Minibinder design against a Lysobacter CHC2 zinc finger protein

A tryptophan on a strand of the target, a CHC2 zinc finger domain-containing protein from Lysobacter, lies against the first two helices of a 92-residue minibinder. All structures and binding outcomes described here are computed, not measured.

Target sequence: MLPEPQSYFGQRVIGLRKPNAAGWAQGQCPFHRDLGAAFRVNLKWERPWWHCHGSPSCGSGGMVDFHSRLYGLTFEEAVAELLQGAA

Starting binder: NEALEELRFMEVFKRYKEEFRRILGGILENPEYIDRLATGLAPYYANKLFSGVPVKSTSELYEIFENFDVEGISEEKKREIVKVFLEFKRRR

Backbone model:
């Protein structure tokens, strides 16, 4: 139903590394422009969860929140795109 | 439906984050570390709640410490946090 998390975030987060054994992967935050790898996402949990470790943080959320922020969509629009294979 | 499940997950996350900030405030003094750990622990616990899996793993809790950059917390305080959170039950 929702896209597979590693593929979804890997296509959208620049430099996203492979997750560690606990599921955490790190890459460039797409919501603010810096060269640090401030974005971290858990790709192993049943529901993926991301957090921006920037100063200031861009926030955190699930895949729906990520999609909504990245494409400027409402919550409902983001759900609709994700359920229709907007990978 | 999946939209309703996402809203329910976010509600649990918010409730856990608020409660975890209070618990951590009783152990830690640094407000940044309190916020970082509450932000990481809340979705971890919410995920376990929604999957029906109890929280039993010390190593998974330590992975949250590492991922949320709280290296300044003493090992003694980390052990205390782990003890408290392994005993946390979904009672509120």
């Amino acid at each position: 139903m929702l896209p597979e998390p590693q593929s979804y975030f890997g296509q959208r987060v620049i430099g996203l590394r492979k997750p560690n054994a606990a599921g955490w992967a790190q890459g460039q935050c797409p919501f603010h422009r810096d060269l640090g790898a401030a974005f971290r996402v858990n790709l192993k949990w049943e529901r993926p969860w991301w957090h921006c470790h920037g100063s200031p943080s861009c926030g955190s959320g699930g895949m729906v929140d990520f999609h909504s922020r990245l494409y400027g969509l409402t919550f409902e629009e983001a759900v609709a795109e994700l359920l229709q294979g907007a990978a | 439906n999946e939209a309703l499940e996402e809203l329910r997950f976010m509600e649990v996350f918010k409730r856990y984050k608020e409660e975890f900030r209070r618990i951590l405030g009783g152990i830690l003094e640094n407000p940044e570390y309190i916020d970082r750990l509450a932000t990481g622990l809340a979705p971890y616990y919410a995920n376990k709640l929604f999957s029906g899996v109890p929280v039993k793993s010390t190593s998974e809790l330590y992975e949250i410490f590492e991922n949320f950059d709280v290296e300044g917390i003493s090992e003694e305080k980390k052990r205390e946090i782990v003890k408290v959170f392994l005993e946390f039950k979904r009672r509120r």

Mutations are always in the binder. Each design is made from the template, meaning the best design so far, and replaces it only if predicted to bind better.

1. N47K changes a helix 2 asparagine that rests against target Trp45 and Arg47 and hydrogen-bonds to the backbone of Glu46 and Arg47. Per the model, binding moves sharply downward relative to the template. The lysine keeps only the Trp45 contact, and binder Glu6 loses its salt bridge to target Arg47. A short amide probably fits this stretch of backbone in a way that a long, positive side chain cannot.

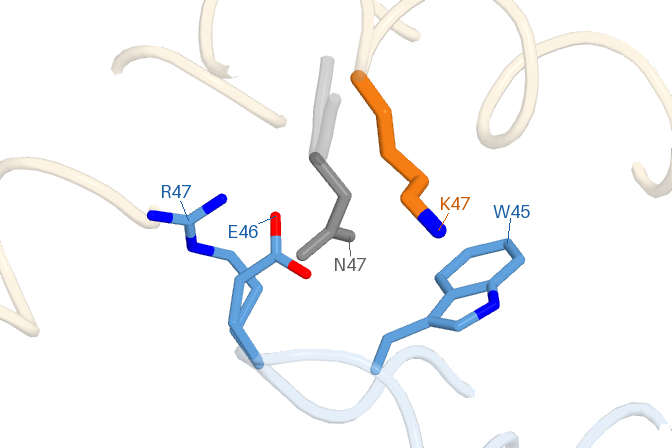
N47K beside target Trp45, Glu46 and Arg47, with the old side chain gray, the new one orange and target residues blue. Each close-up shows one of several predicted models, with close polar atoms joined by dashes; some don't hold up in repeat predictions, and the text doesn't count them.

2. E6I replaces the helix 1 glutamate that pairs with target Arg47 and lies against Val64 and Phe75. Computed against the template, the outcome is positive for binding, and this design becomes the template. Ile6 gives up the salt bridge and sits among target Leu2, Val64 and Leu83, while binder Glu2 gains hydrogen bonds to the target's N-terminal backbone. This nonpolar patch likely suits a hydrocarbon better than a carboxylate, which is costly to strip of water.

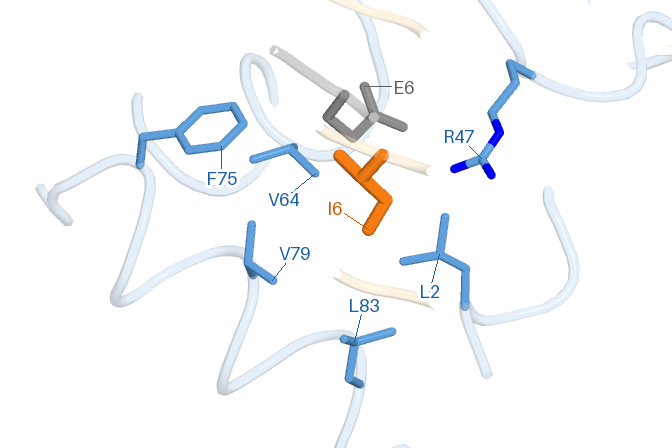
E6I with target Leu2, Arg47, Val64, Phe75 and Leu83.

3. M10H+E63M+N67F alters Met10, which touches target Trp49, and two helix 3 residues. Glu63 meets target Ala22 and hydrogen-bonds to Asn20, while Asn67 meets target Trp24 and hydrogen-bonds to Arg40. The set likely makes a much looser binder than the template. His10 contacts target Phe75 instead of Trp49, Met63 loses the hydrogen bond, and Phe67 spreads over target Trp24, Gln26 and Arg40. The losses may outweigh the added aromatic surface, but no single mutation can be blamed.

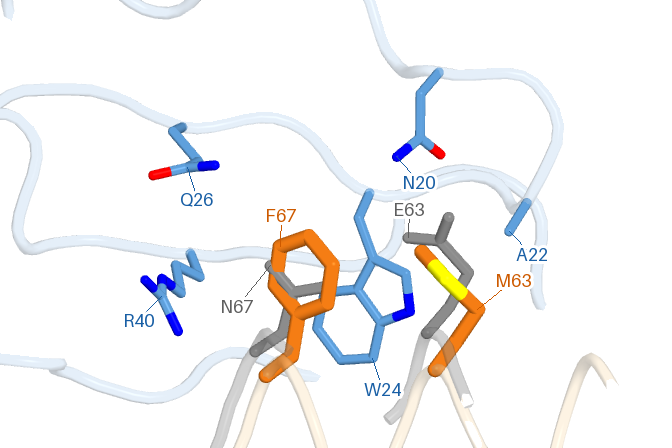
N67F and E63M with target Asn20, Ala22, Trp24, Gln26 and Arg40.

4. P43F+Y44F+D69F puts phenylalanine in place of Pro43, which lies against target Trp45 and Trp49, Tyr44, also on Trp45, and loop residue Asp69, beside target His53. Modelled binding falls far below the template's. Phe43 additionally reaches target Arg47 and Pro48, Phe44 stays on Trp45, and Phe69 touches target Arg40 and His53. These contacts do not explain the drop.

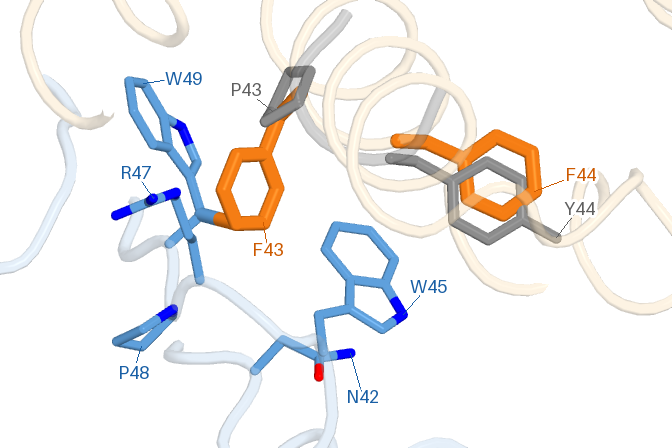
P43F and Y44F with target Trp45, Arg47, Pro48 and Trp49.

5. F68L removes a helix 3 ring that contacts target Trp24, Trp49 and His51. The computed outcome against the template is negative for binding. Leu68 reaches only His51, and binder Met10 also loses touch with Trp49. Leucine is nonpolar too, but probably lacks the breadth to span these aromatic side chains.

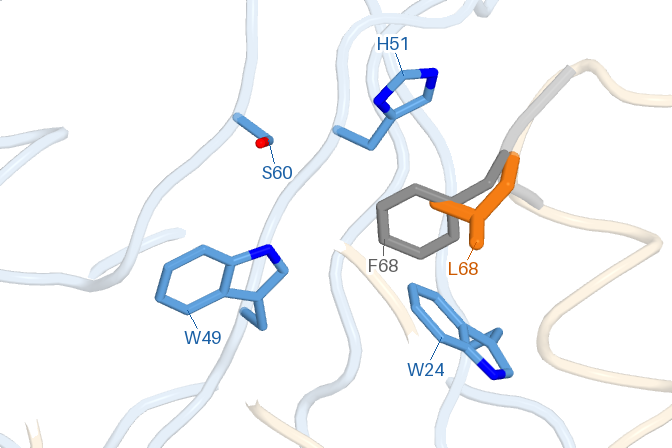
F68L with target Trp24, Trp49 and His51.

6. N47S shortens the asparagine that touches target Trp45 and bonds to the backbone of Glu46 and Arg47. It likely makes the binder looser than the template. Ser47 contacts target Trp45 and Glu46 but makes no backbone hydrogen bonds. Since lysine loses them too, the reach and geometry of the amide appear to matter.

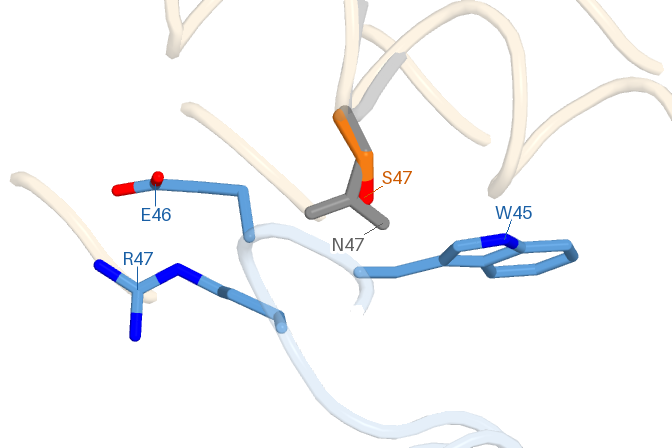
N47S with target Trp45, Glu46 and Arg47.

7. E5W+P43R+E63K changes Glu5, which grazes target Arg47, Pro43, on target Trp45 and Trp49, and Glu63, by target Asn20 and Ala22. Per the model, binding moves steeply downward from the template. The complex cannot be placed reliably, so its contacts are unknown. A long, charged arginine crowding the tryptophans is one possible cause among the three mutations.

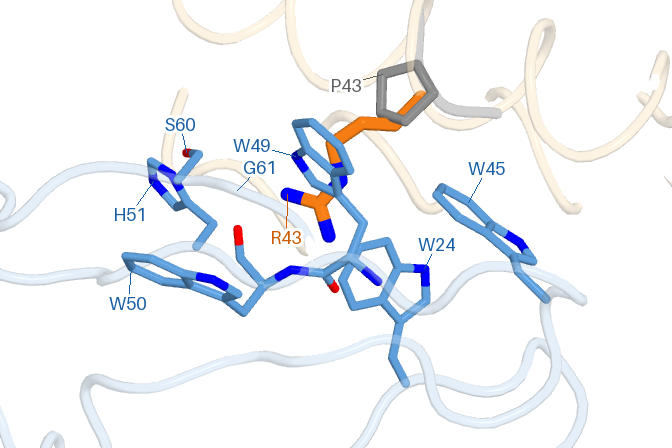
P43R laid onto the earlier design's pose, with target Trp24, Trp45, Trp49 and His51.

8. F13Q+E18R+N67A replaces Phe13, which leans on target Trp49, Glu18, which has no lasting target contact, and Asn67, which touches target Trp24 and hydrogen-bonds to Arg40. Computed against the template, the result is positive for binding, and all three mutations join E6I in the new template. Gln13 still meets Trp49, and Ala67 keeps Trp24 while bonding to Arg40 through its own backbone. Binder Asp69 gains a salt bridge to Arg40, and binder Ile64 reaches target Trp45. The small alanine may leave Arg40 room to pair with Asp69, though the credit cannot be divided.

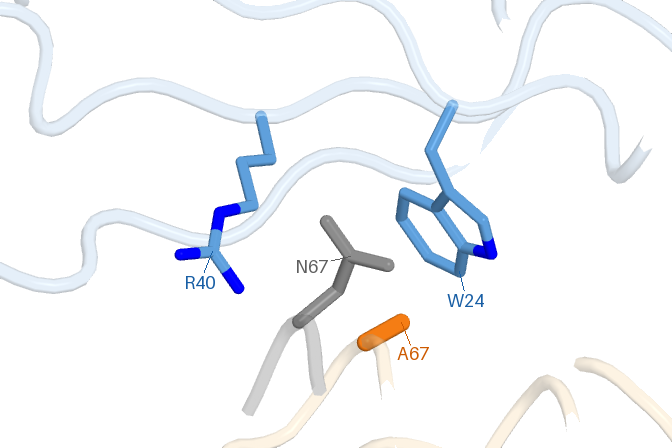
N67A with target Trp24 and Arg40.

9. E2D+N47D+F50I alters Glu2, on target Met1 and Leu83, Asn47, on target Trp45 and the Arg47 backbone, and Phe50, which only brushes Arg47. The result is likely a far looser binder than the template. Asp2 keeps the old contacts and Ile50 rests on Arg47. Asp47 bonds to the target backbone and forms a salt bridge with Arg47, but leaves Trp45, and binder Glu5 loses its own bridge to Arg47. The new charge pair may simply displace an existing one, although its effect is not isolated.

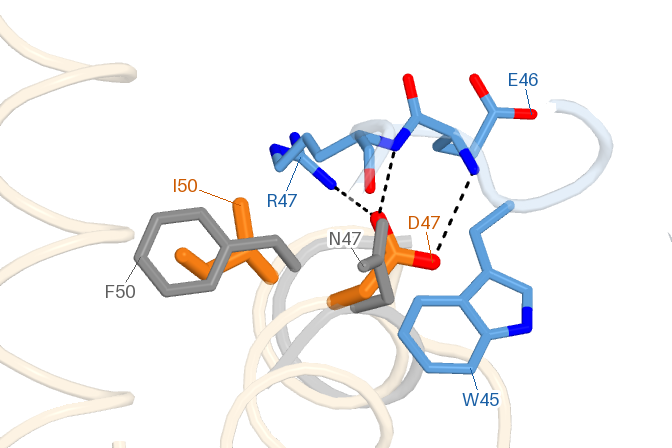
N47D and F50I with target Trp45, Glu46 and Arg47.

10. E2L+M10K+F68M replaces Glu2, hydrogen-bonded to the backbone of target Met1, Met10, on target Trp49, and Phe68, on target Trp24 and His51. The computed outcome versus the template is negative for binding. The new leucine cannot make that hydrogen bond, Lys10 trades Trp49 for a salt bridge with target Asp65, and Met68 contacts target Trp24 and His53 but not His51. Any of these losses could contribute.

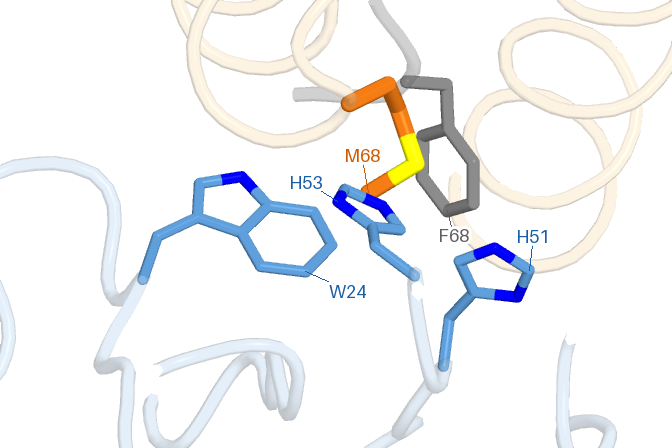
F68M with target Trp24, His51 and His53.

11. M10R changes only the helix 1 methionine beside target Trp49. It likely leaves the binder neither tighter nor looser than the template, and is not carried forward. Arg10 pairs with target Asp65 and lies against Phe75, but no longer touches Trp49, and binder Ile6 loses target Val64. The gains and losses seem to cancel.

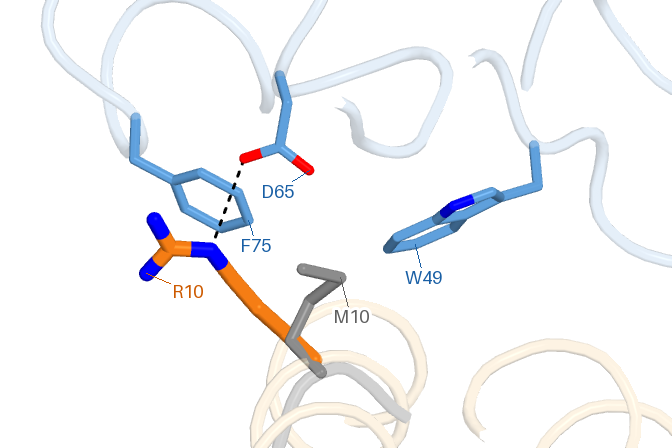
M10R with target Trp49, Asp65 and Phe75.

12. E2I+M10H+Q13Y alters Glu2, on target Met1 and Leu83, along with Met10 and Gln13, both on target Trp49. Per the model, binding moves downward relative to the template. His10 and Tyr13 retain Trp49, and the tyrosine adds a hydrogen bond to target Ser60. However, Ile2 loses Met1, and binder Ile6 loses target Leu2. The same losses accompany E2L in design 10, hinting that a polar residue at binder position 2 helps hold the target's N-terminus.

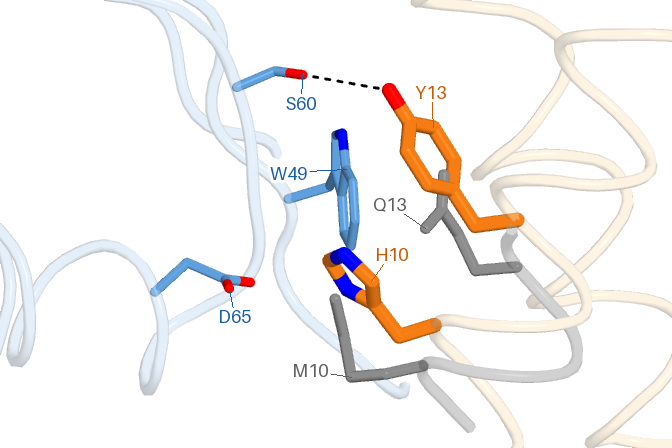
M10H and Q13Y with target Trp49, Ser60 and Asp65.

13. F50W enlarges a helix 2 ring in glancing contact with target Arg47. Computed against the template, the outcome is flat for binding, so Phe50 stays. Trp50 only skims target Glu46 and Arg47, and the salt bridge from binder Glu5 disappears. At this edge of the interface, the larger ring probably buries little extra surface.

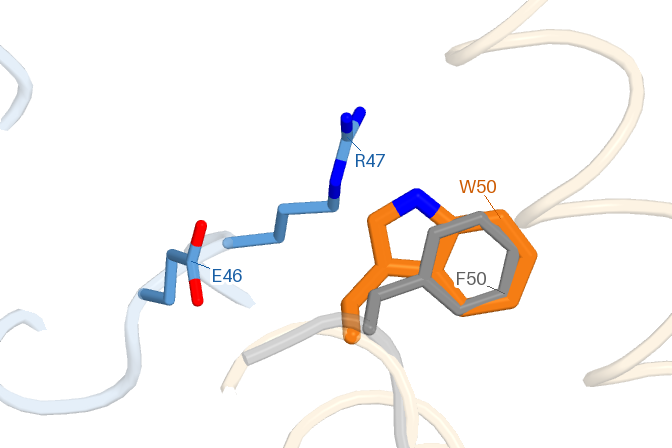
F50W with target Glu46 and Arg47.

14. F9W+P43M+E63F enlarges Phe9, on target Arg47 and Trp49, Pro43, on target Trp45 and Trp49, and Glu63, on target Ala22. This likely makes a much looser binder than the template. The prediction settles on no trustworthy arrangement of the chains. Extra bulk around Trp49 may prevent the helices from seating, but there are no contacts to confirm it.

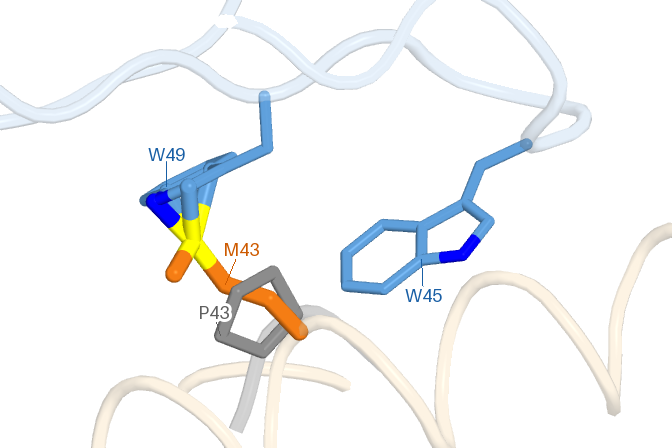
P43M with target Trp45 and Trp49.

15. A67Q lengthens the alanine that touches target Trp24 and bonds through its backbone to Arg40. Modelled binding moves neither up nor down, and the template keeps Ala67. Gln67 preserves these interactions and adds a backbone hydrogen bond to target His53. Binder Glu63 regains target Asn20, while binder Ile64 loses target Trp45. Because position 67 bonds through its main chain in both designs, the longer side chain may add little.

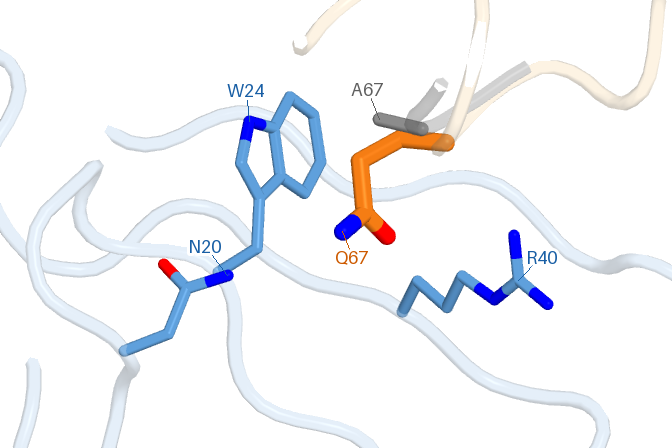
A67Q with target Asn20, Trp24 and Arg40.

16. I6F replaces the isoleucine surrounded by target Leu2, Val64, Phe75 and Leu83. The computed outcome against the template is strongly negative for binding. Phe6 loses Leu83 and keeps the rest, a small change in contacts for so large a drop. The patch probably selects for shape as well as hydrophobicity, fitting a branched side chain better than a wide, rigid ring.

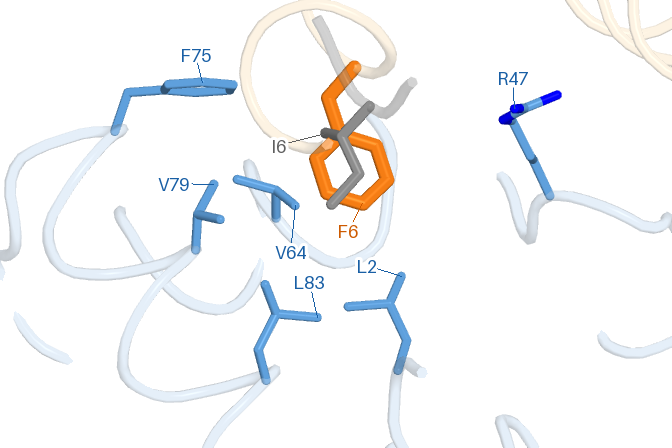
I6F with target Leu2, Val64, Phe75 and Leu83.

17. E2D+P43E+Y44W changes Glu2, on target Met1 and Leu83, Pro43, on target Trp45 and Trp49, and Tyr44, also on Trp45. The binder is likely far looser than the template. No dependable bound structure emerges. Burying a carboxylate against the tryptophans could be costly, though the other mutations may share the blame.

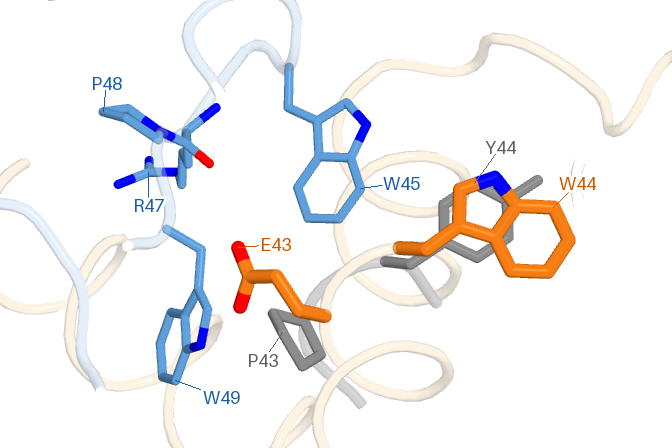
P43E and Y44W with target Trp45, Arg47, Pro48 and Trp49.

18. P43F, this time alone, replaces the proline lying against target Trp45 and Trp49. Per the model, binding drops far below the template's. Phe43 leaves Trp45 and contacts target Trp49, Gly61 and Gly62. Helix 1 is disturbed too: binder Glu5, Ile6 and Phe9 lose target Arg47, Val64 and Trp49, respectively. Compact proline probably allows a close approach that larger residues obstruct, which fits every design that changes this position.

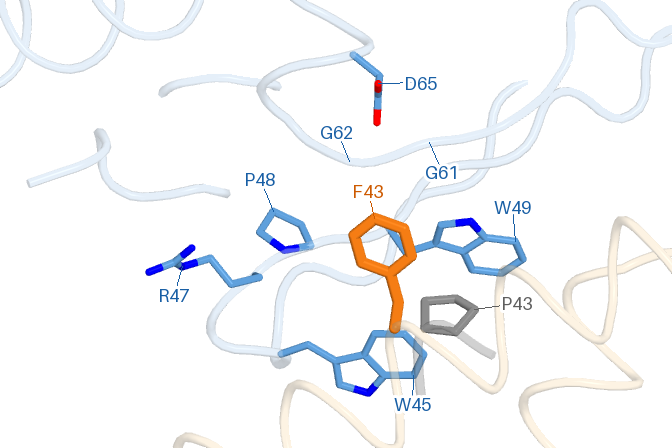
P43F with target Trp45, Trp49, Gly61 and Gly62.

19. I6V+F9M+E63S alters Ile6, in the target's nonpolar patch, Phe9, on target Arg47 and Trp49, and Glu63, on target Ala22. Computed against the template, the outcome is heavily negative for binding. Val6 no longer reaches target Leu2 or Leu83, binder Met9 and Met10 both lack contact with Trp49, and Ser63 hardly meets the target. The smaller side chains together probably leave the interface underfilled.

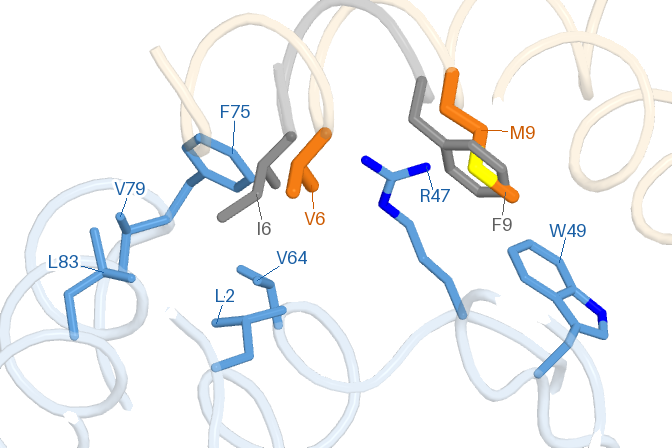
I6V and F9M with target Leu2, Arg47, Trp49, Val64, Phe75 and Leu83.

The best design overall is design 8, which carries E6I+F13Q+E18R+N67A. It is predicted to bind far better than the starting binder, and its interface is modelled with confidence.

Final binder: NEALEILRFMEVQKRYKREFRRILGGILENPEYIDRLATGLAPYYANKLFSGVPVKSTSELYEIFEAFDVEGISEEKKREIVKVFLEFKRRR

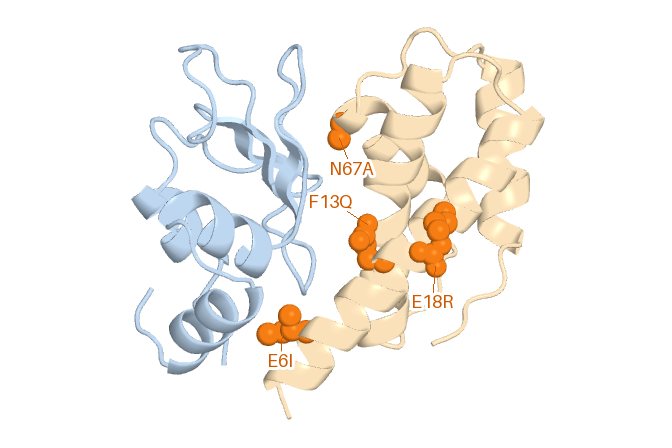
The final complex, with the target pale blue, the binder pale orange and side chains that differ from the start shown as orange spheres.

On binder helix 1, the predictions favor isoleucine at position 6 to fill the patch formed by target Leu2, Val64, Phe75 and Leu83, ahead of either a charged or an aromatic side chain. Binder Phe9, Met10 and Gln13 cover target Trp49, although arginine at position 10 does about as well while pairing with target Asp65. Glutamate at position 2 appears useful for holding the target's N-terminus, but that evidence comes only from combined mutations.

On helices 2 and 3, the predictions favor a compact proline at 43 against target Trp45 and Trp49, an asparagine at 47 that reaches both Trp45 and the nearby target backbone, and a phenylalanine at 68 across target Trp24 and His51. Position 67 accepts alanine or glutamine, with its backbone and binder Asp69 engaging target Arg40, and position 50 accepts phenylalanine or tryptophan. The changes to avoid are extra bulk at 6 or 43, loss of the amide at 47 and loss of the ring at 68. In these models, a close fit to the target's tryptophans and nonpolar patch seems to count for more than an added salt bridge.